Nanobody designs against the DUF7661 domain-containing protein from Oxalobacteraceae

The most distinctive residue of this site is a phenylalanine in a loop of the target, with five side chains of the starting nanobody gathered against it. Around it lie a proline and two isoleucines, and beside it runs a helix that mixes acidic residues with a tyrosine and a leucine. A binder here meets a greasy patch with a charged rim. The target is the DUF7661 domain-containing protein from Oxalobacteraceae, and the binder is a nanobody, a single antibody domain that makes contact mainly through three loops, CDR1 to CDR3. Every structure and every outcome on this page is computed by a structure prediction model; none has been measured in the laboratory.

Target sequence: MPAIKFNVFGRLVQVVHTAEGWRSYYPGADGKRRPASFIIPDFIEEDELVQYLGDLFHESASPGNPEVLRLD
Starting nanobody sequence: QVQLVESGGGVVQPGRSLRLSCAASGSIYRIVIMGWYRQAPGKQRELVASILSRSGKTNYADSVKGRFTISRDNSKNTMYLQMNSLKPEDTAVYYCYAAAPLSYSGNGVVSKDYWGQGTQVTVSS

Co-folded model of the target and the binder:
């Protein structure tokens, strides 16, 4: 399953839908991604991810990075 | 930390209504999403309804749309599931669910989900 990519208030996040639910990652500068330690409930649909990530990361919002953007 | 306590379950005849309540306590200002799951004997647990804390946006399983309503009371840290037109296939243990961040760090957000103990709903003639 391909990763879905987001810019979450300036932080890059990738998520993959698997048989066990959503898996979350932070991409690194070295081109390798690291598993994230946040939960996306398995009932969250793909088109709801922007809203959910925005709510989860809301303390990271800033004037320079005010929103969550899907990149792909 | 978050603690969830359900109430309102019981035995009712088909066509009747019940209202489930889920009282949240602890670090409740961190809750991002709440919802209700249910699990019947021998079946997998399934989402019934969810509600986002900030926007109030709701979602429902197709099997309950038009019959069940999820809501939150802004003043009481309590989530409700109003269950109308109950059917025998709604018989299950209903669990309150929440997800919330635990910490923010240089490596991002850490979060956890929380489950209530469950309340039995039985719909039988």
């Amino acid at each position: 399953m391909p990763a879905i990519k987001f810019n979450v208030f300036g932080r890059l996040v990738q998520v993959v839908h698997t048989a066990e639910g959503w898996r979350s990652y932070y991409p690194g500068a070295d081109g390798k991604r690291r598993p994230a330690s946040f939960i996306i409930p398995d009932f969250i649909e793909e088109d709801e991810l922007v809203q959910y990530l925005g709510d989860l990361f809301h303390e990271s919002a800033s004037p320079g990075n005010p929103e969550v953007l899907r990149l792909d | 930390q978050v603690q969830l306590v359900e109430s309102g379950g019981g035995v009712v005849q088909p066509g009747r209504s019940l209202r489930l309540s889920c009282a949240a306590s602890g670090s409740i200002y961190r809750i991002v999403i709440m919802g209700w799951y249910r699990q019947a004997p021998g079946k997998q647990r399934e989402l019934v309804a969810s509600i986002l804390s900030r926007s109030g946006k709701t979602n429902y399983a197709d099997s309950v749309k038009g019959r069940f309503t999820i809501s939150r009371d802004n003043s009481k840290n309590t989530m409700y599931l109003q269950m109308n037109s109950l059917k025998p296939e709604d018989t299950a243990v209903y669990y309150c669910y929440a997800a919330a961040p635990l910490s923010y760090s240089g490596n991002g957000v850490v979060s956890k989900d929380y489950w209530g103990q469950g309340t039995q709903v039985t719909v039988s003639s």

Binder residues are numbered straight along the chain, not by an antibody scheme. The central phenylalanine is the target's Phe43. In the starting nanobody, Ile33 (CDR1), Ser50 (CDR2), Tyr97 (CDR3) and the framework residues Tyr37 and Leu47 all rest against it. Arg54 (CDR2) forms a salt bridge with the target's Asp55. In CDR3, Tyr104 and Val109 reach Leu56 and Phe57, while Ser111 pairs backbone to backbone with the target's Ser37. This nanobody is the first reference; each design below is compared with the reference of its moment.

The first design carries the swap A99V in CDR3. The binder's Ala99 sits near the target's Tyr52 but only brushes it. Predicted affinity is essentially unchanged, so the reference stays. Val99 now rests against Ile39 and Pro41, and the binder's Asp113 also comes to lie on Ile39. Valine offers a little more nonpolar surface to a nonpolar patch, but the added contact brings no visible gain.

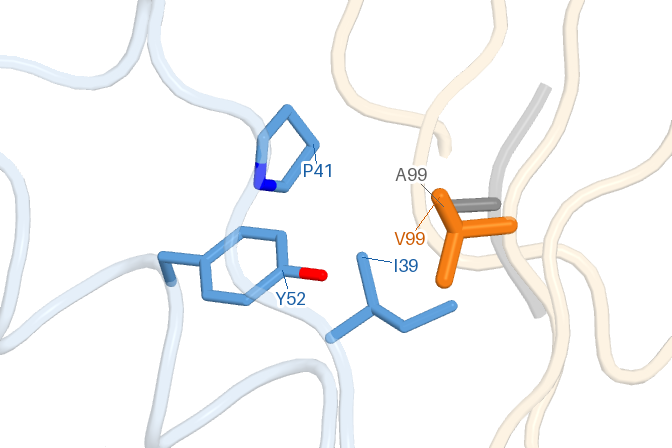
Close-up of A99V, with the old side chain in gray, the new one in orange and the target's Ile39, Pro41 and Tyr52 in blue. Only one of the repeated predictions is pictured each time, with dashes for its possible hydrogen bonds; the discussion ignores those that don't recur across predictions.

The next design tests R54G in CDR2. Arg54 lies along the target's Asp55 and His58 and holds Asp55 through a salt bridge. Predicted affinity decreases, and the reference is kept. Gly54 does no more than graze Asp55. The likely reason is charge: glycine has no side chain to answer the acidic Asp55.

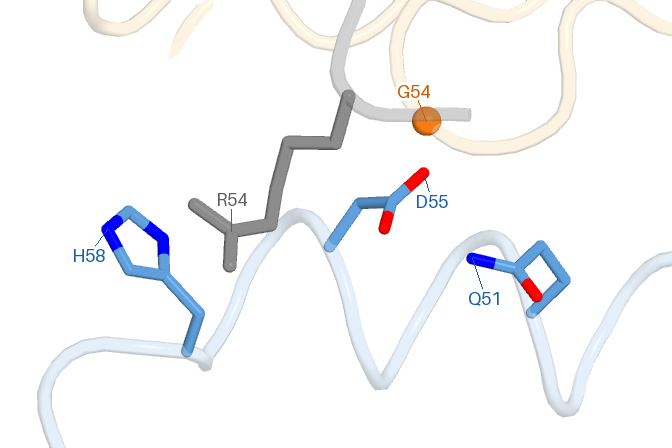
Close-up of R54G, with the target's Gln51, Asp55 and His58.

Three swaps come together in the following design: I33V + L52G + N107E. Ile33 (CDR1) lies on the target's Phe43, Leu52 (CDR2) skims Gln51, Tyr52 and Asp55, and Asn107 (CDR3) sits loosely by Arg11 and Tyr26. Predicted affinity increases, and this design becomes the reference. Val33 keeps the contact with Phe43, Gly52 touches nothing lasting, and Glu107 stays as loosely placed as the asparagine was. Nearby, the binder's Ser55 settles on Gln51, Lys57 on Glu48, and the backbone of Ser105 hydrogen-bonds to Arg11. A negative charge near Arg11 is plausibly helpful, but the three swaps were not separated, so none can be given the credit.

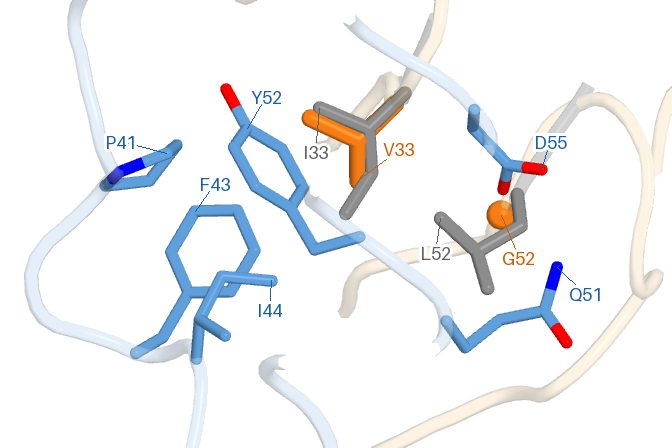
Close-up of I33V and L52G, with the target's Pro41, Phe43, Ile44, Gln51, Tyr52 and Asp55.

Position 99 returns with A99F. In the reference, Ala99 makes only light contact with the target's Pro41 and Tyr52. Predicted affinity decreases sharply, and the reference is unchanged. The model does not place Phe99 with any confidence, so its contacts cannot be read. A phenylalanine is much larger than an alanine, and the simplest inference is that this spot has no room for it.

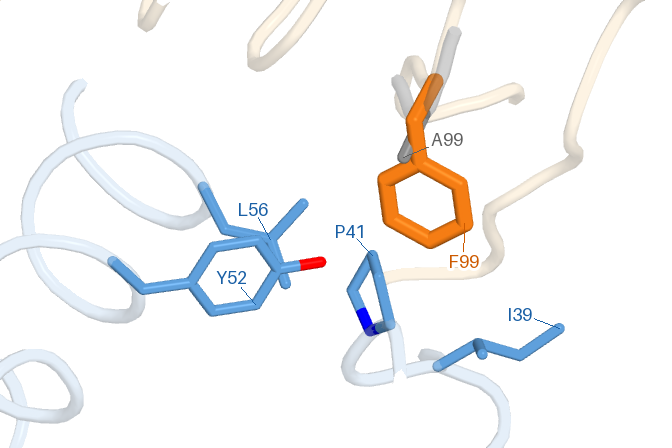
Close-up of A99F, with the target's Ile39, Pro41, Tyr52 and Leu56.

G52W puts the largest natural side chain where the reference has none. Gly52 in CDR2 has no lasting contact with the target. Predicted affinity increases, and the design is carried forward as the new reference. Trp52 covers the target's Ile44, Glu48, Gln51 and Tyr52, while Ala99 comes to rest on Pro41 and Asp113 on Ile39. In exchange, Ser55 leaves Gln51, and both Lys57 and Asn59 give up their contacts with Glu48. A broad aromatic surface against this face of the helix probably outweighs those smaller contacts.

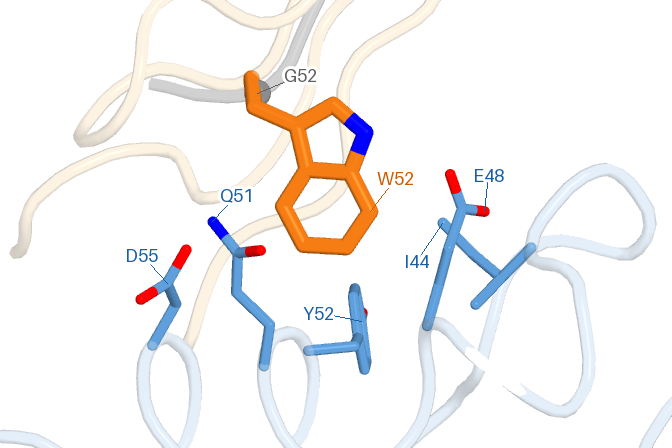
Close-up of G52W, with the target's Ile44, Glu48, Gln51, Tyr52 and Asp55.

S50N changes a CDR2 residue that lies against the target's Phe43. Predicted affinity holds level, and the reference stays. Asn50 rests on Phe43 just as Ser50 did. Both side chains are small and polar, which fits the lack of any difference.

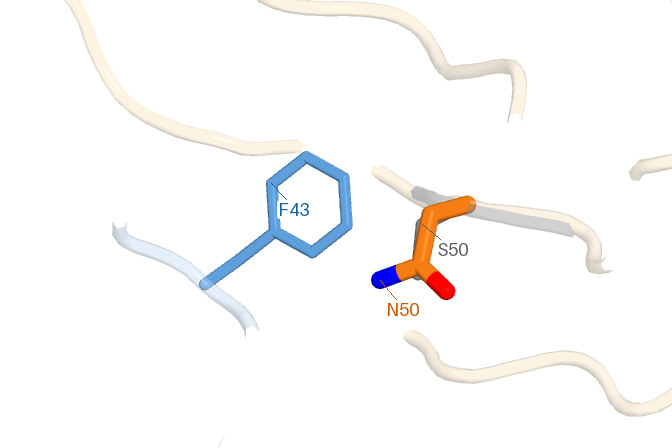
Close-up of S50N, with the target's Phe43.

N59G removes a CDR2 side chain that, in the reference, merely grazes the target's Glu48. There is no real change in predicted affinity, and the swap is not kept. Gly59 has no lasting contact with the target. Little was there to lose, so the flat result is unsurprising.

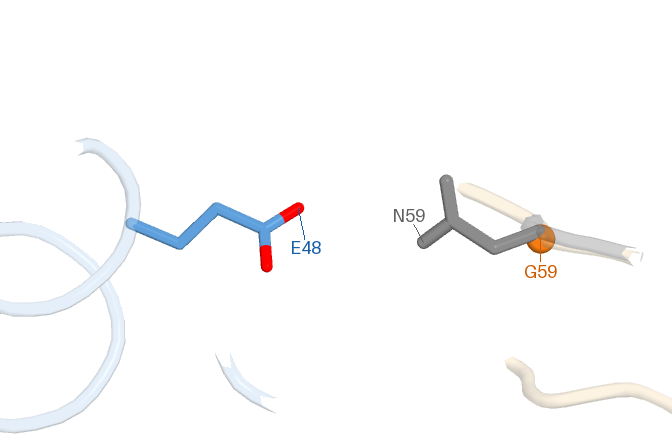
Close-up of N59G, with the target's Glu48.

V109P alters CDR3 where Val109 lies on the target's Leu56 and Phe57 and its backbone hydrogen-bonds to Tyr26. Predicted affinity is about the same, and the reference remains. Pro109 still covers Leu56 and Phe57, but the backbone hydrogen bond is gone, as is Asp113's contact with Ile39. The binder's Glu107 now leans on Tyr26, and its backbone hydrogen-bonds to Arg11. Proline is nonpolar like valine, so the greasy contact survives, and the new contacts of Glu107 may offset what is lost.

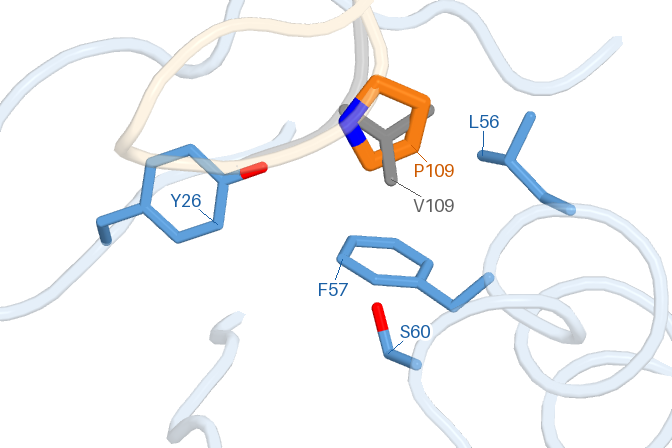
Close-up of V109P, with the target's Tyr26, Leu56, Phe57 and Ser60.

D113T replaces an acidic CDR3 residue that rests on the target's Ile39. Predicted affinity decreases, and the reference is retained. Thr113 still lies on Ile39, so the contacts do not explain the drop. The swap does remove a negative charge, but no charged partner on the target is seen for it.

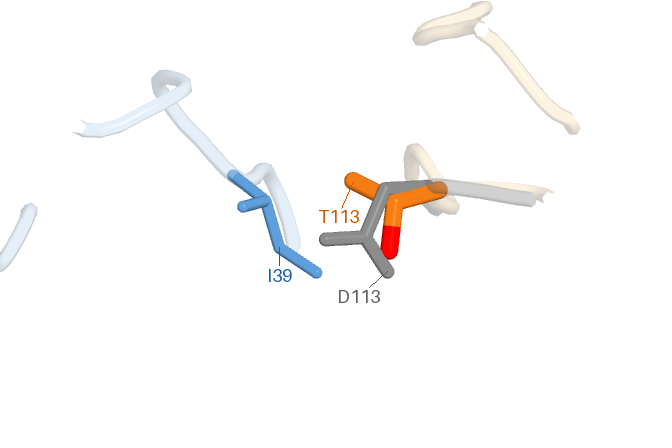
Close-up of D113T, with the target's Ile39.

P101G strips the side chain from a CDR3 residue that sits on the target's Leu56. The prediction barely moves, and the reference stands. Gly101 only skims Leu56, and Asp113 loses its contact with Ile39. The proline's contact with Leu56 therefore seems to contribute little by itself.

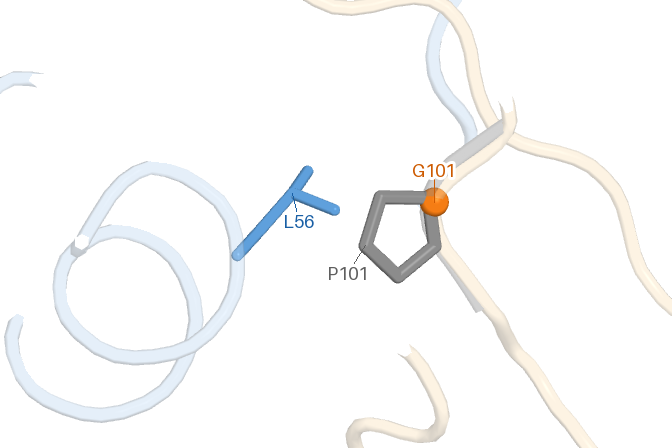
Close-up of P101G, with the target's Leu56.

I28V + A99V + V109P combines three swaps. Ile28 (CDR1) has no lasting contact with the target, Ala99 rests on Pro41, and Val109 covers Leu56 and Phe57 while its backbone hydrogen-bonds to Tyr26. Predicted affinity decreases, and the reference does not change. Val28 is as detached as the isoleucine, Val99 stays on Pro41, and Pro109 keeps its two greasy neighbors without the backbone bond. Glu107 gains a salt bridge with the target's Arg34 and a backbone hydrogen bond to Arg11. V109P alone was neutral on this same reference, so the drop seems to come from the other swaps or from the combination; the contacts do not say which.

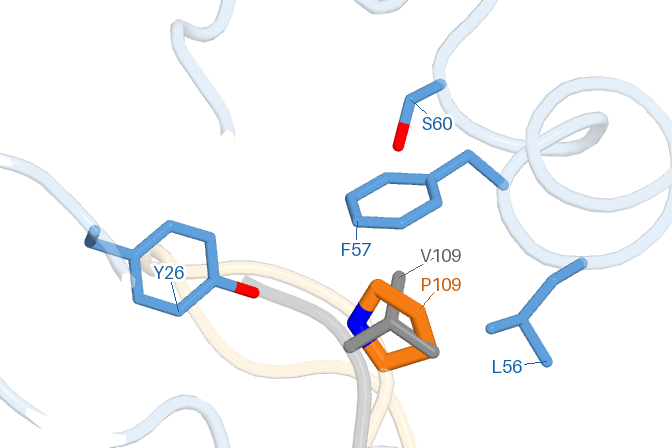
Close-up of V109P from this combined design, with the target's Tyr26, Leu56, Phe57 and Ser60.

W52F trades one aromatic residue for a smaller one. Trp52 covers the target's Ile44, Glu48, Gln51 and Tyr52. Predicted affinity stays where it was, and the tryptophan is kept. Phe52 reaches the same four residues, and Asn59 now hydrogen-bonds to Glu48. What this position appears to use is a flat aromatic surface, which either residue supplies.

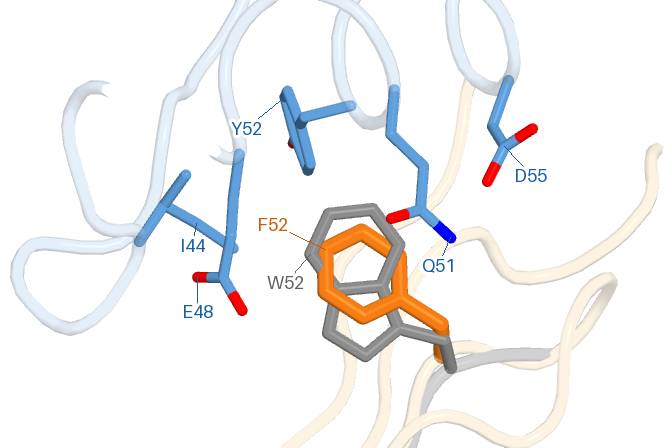
Close-up of W52F, with the target's Ile44, Glu48, Gln51, Tyr52 and Asp55.

V33W enlarges a CDR1 residue in the middle of the site, where Val33 lies on the target's Phe43 and Tyr52. A large decrease in predicted affinity follows, and the reference is unchanged. Trp33 sits on Phe43 and Ile44, but Ser50 loses Phe43 and Ala99 loses Pro41. The tryptophan is probably too bulky here, displacing neighbors that already fit.

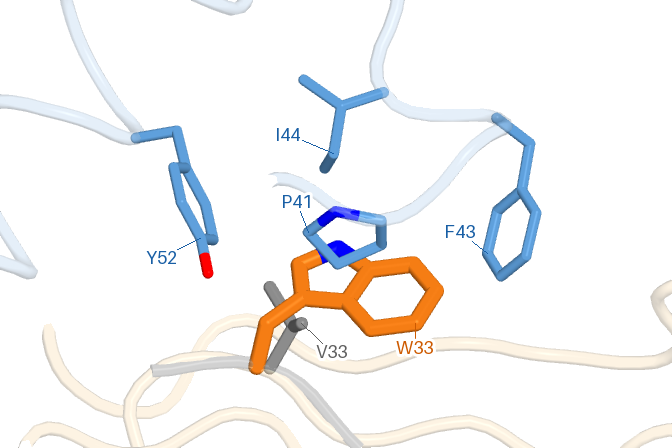
Close-up of V33W, with the target's Pro41, Phe43, Ile44 and Tyr52.

P101I revisits the CDR3 residue that rests on the target's Leu56. Predicted affinity increases, and this design becomes the reference. Ile101 stays on Leu56. In CDR1, Tyr29 now hydrogen-bonds to Glu59, and the side chain of Arg30 hydrogen-bonds to the backbone of Asp55 and Leu56. Val32 gives up Asp55 and Leu56, and the backbone of Val109 lets go of Tyr26. Isoleucine is a larger greasy partner for Leu56 than proline, but since glycine did no harm here, the new CDR1 hydrogen bonds may matter as much.

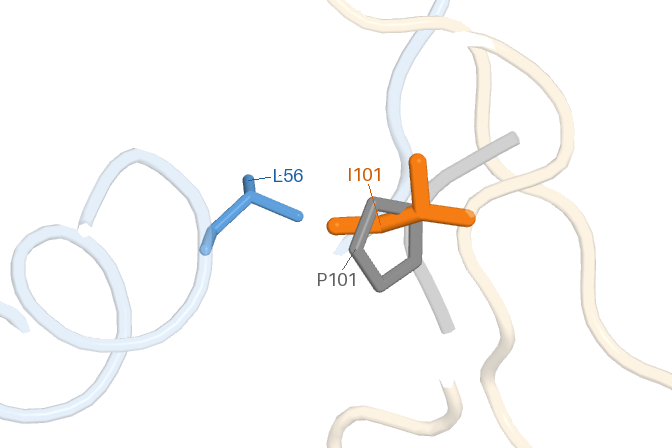
Close-up of P101I, with the target's Leu56.

S50Y places a large aromatic residue where Ser50 rests on the target's Phe43. Predicted affinity shows no meaningful shift, and the serine stays. Tyr50 lies on Phe43 and hydrogen-bonds to Glu48, and Val33 gains Tyr52. Against this, Arg54 loses its hydrogen bond to His58 and Ser55 loses its own to Gln51. The gains and losses plausibly cancel.

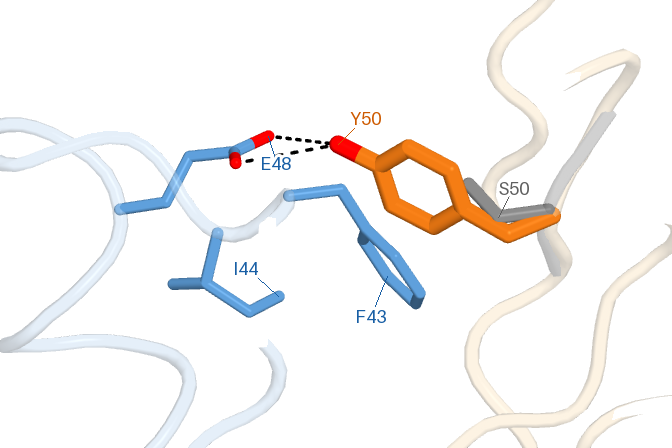
Close-up of S50Y, with the target's Phe43, Ile44 and Glu48.

Y104G deletes one of the busiest side chains in CDR3. Tyr104 lies on the target's Phe57 and Glu59 and hydrogen-bonds to Ser60 and to the backbone of Phe57 and Ser60. Predicted affinity is nonetheless unchanged, and the reference holds. Gly104 touches nothing lasting, Arg30 loses its salt bridge with Glu59, Val109 leaves Leu56, and the backbone of Gly106 no longer bonds to Arg11. Glu107, however, now contacts Arg11 and Tyr26 and forms a salt bridge with Arg34. That new charge pairing may compensate, though the contacts do not settle why so much can be lost at no predicted cost.

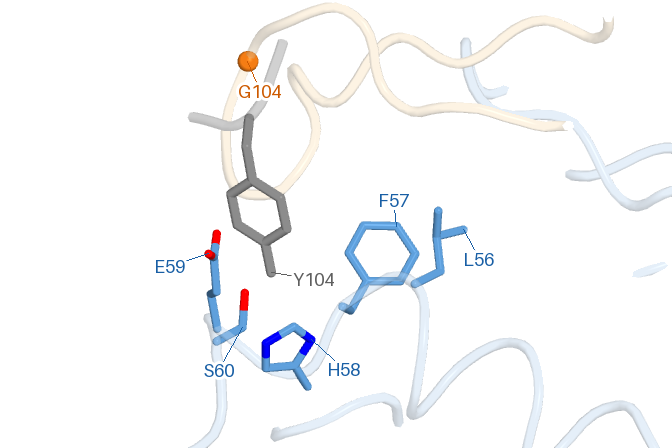
Close-up of Y104G, with the target's Leu56, Phe57, His58, Glu59 and Ser60.

V33I + S50L + N59G changes three residues near the greasy center. Val33 and Ser50 both lie on the target's Phe43, and Asn59 just brushes Glu48. The combination leaves predicted affinity about level, and the reference is kept. Ile33 touches Phe43 and Tyr52, Leu50 stays on Phe43, and Gly59 is free of the target. Lys57 gains a hydrogen bond to Gln51, while Tyr97 and Ala99 both leave Pro41. The nonpolar replacements suit Phe43, but any benefit may be spent on the lost contacts with Pro41.

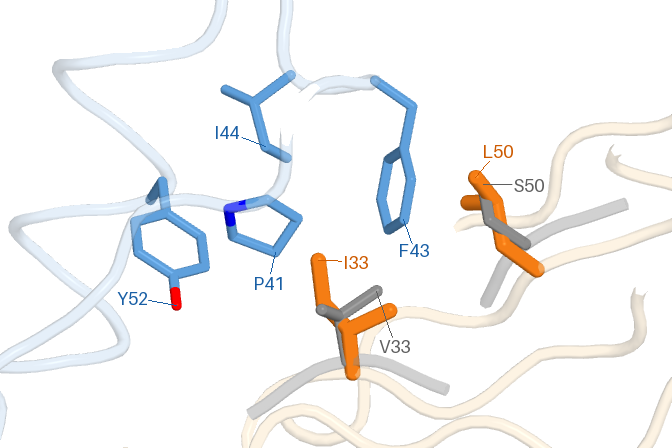
Close-up of V33I and S50L, with the target's Pro41, Phe43, Ile44 and Tyr52.

Y97S + Y104H + D113A alters three CDR3 residues. Tyr97 lies on the target's Pro41 and Phe43, Tyr104 has the contacts with Phe57, Glu59 and Ser60 described above, and Asp113 rests on Ile39. Predicted affinity decreases sharply, and the reference stands. Ser97 loses the target altogether, His104 keeps only Glu59, and Ala113 hardly meets Ile39. Tyr29 also leaves Glu59, and Val110 leaves Ser37. Losing an aromatic side chain from the Phe43 patch is a likely contributor, but the three swaps were never separated.

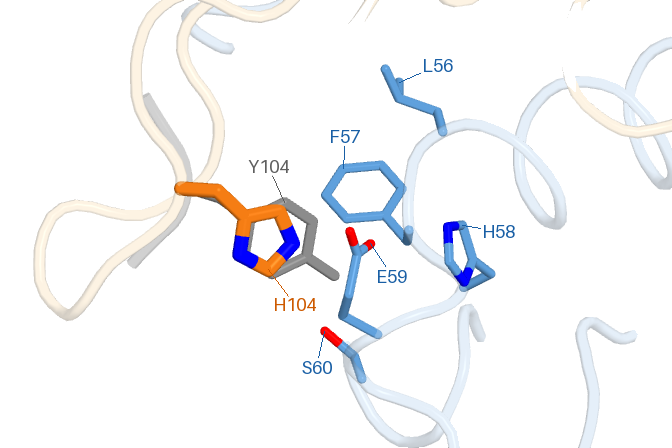
Close-up of Y104H, with the target's Leu56, Phe57, His58, Glu59 and Ser60.

The best design overall is the one that introduced P101I. It differs from the starting nanobody by I33V + L52W + P101I + N107E, and its predicted affinity is far higher than the start's. The model is confident of its interface.

Best nanobody sequence: QVQLVESGGGVVQPGRSLRLSCAASGSIYRIVVMGWYRQAPGKQRELVASIWSRSGKTNYADSVKGRFTISRDNSKNTMYLQMNSLKPEDTAVYYCYAAAILSYSGEGVVSKDYWGQGTQVTVSS

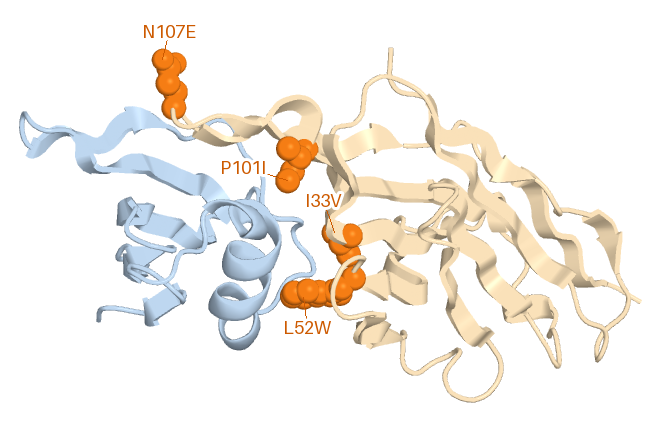
The whole final complex, with the target in pale blue, the binder in pale orange and the side chains that differ from the start as orange spheres.

What this target wants from a binder, as far as the predictions favor anything, is a close greasy fit around Phe43 with an aromatic plate beside it and charges at the rim. Position 33 should carry a modest nonpolar side chain: valine is in the best design and isoleucine is tolerated in combination, but tryptophan is heavily penalized. Position 52 is the clearest opportunity, calling for a tryptophan or phenylalanine to cover Ile44, Glu48, Gln51 and Tyr52. Position 99 should stay small; alanine is the safe choice, valine is neutral at best, and phenylalanine is strongly disfavored. At 101, isoleucine is favored over proline, and glycine is no worse than proline.

At the rim, the predictions favor keeping Arg54 opposite the acidic Asp55, and keeping Asp113, although its contacts do not show why. Glu107 suits the neighborhood of Arg11 and Arg34, but its own contribution was never isolated. Tyr97 is best left in place against Pro41 and Phe43, with the caution that its loss was seen only alongside two other swaps. Positions 50, 59 and 109 are forgiving in the swaps tried, and even Tyr104 can become glycine without a predicted penalty. Tyr37, Leu47, Val110 and Ser111 also line the interface, but none was varied, so their importance remains open. The main things to avoid are bulk at 33 or 99, and the loss of positive charge at 54.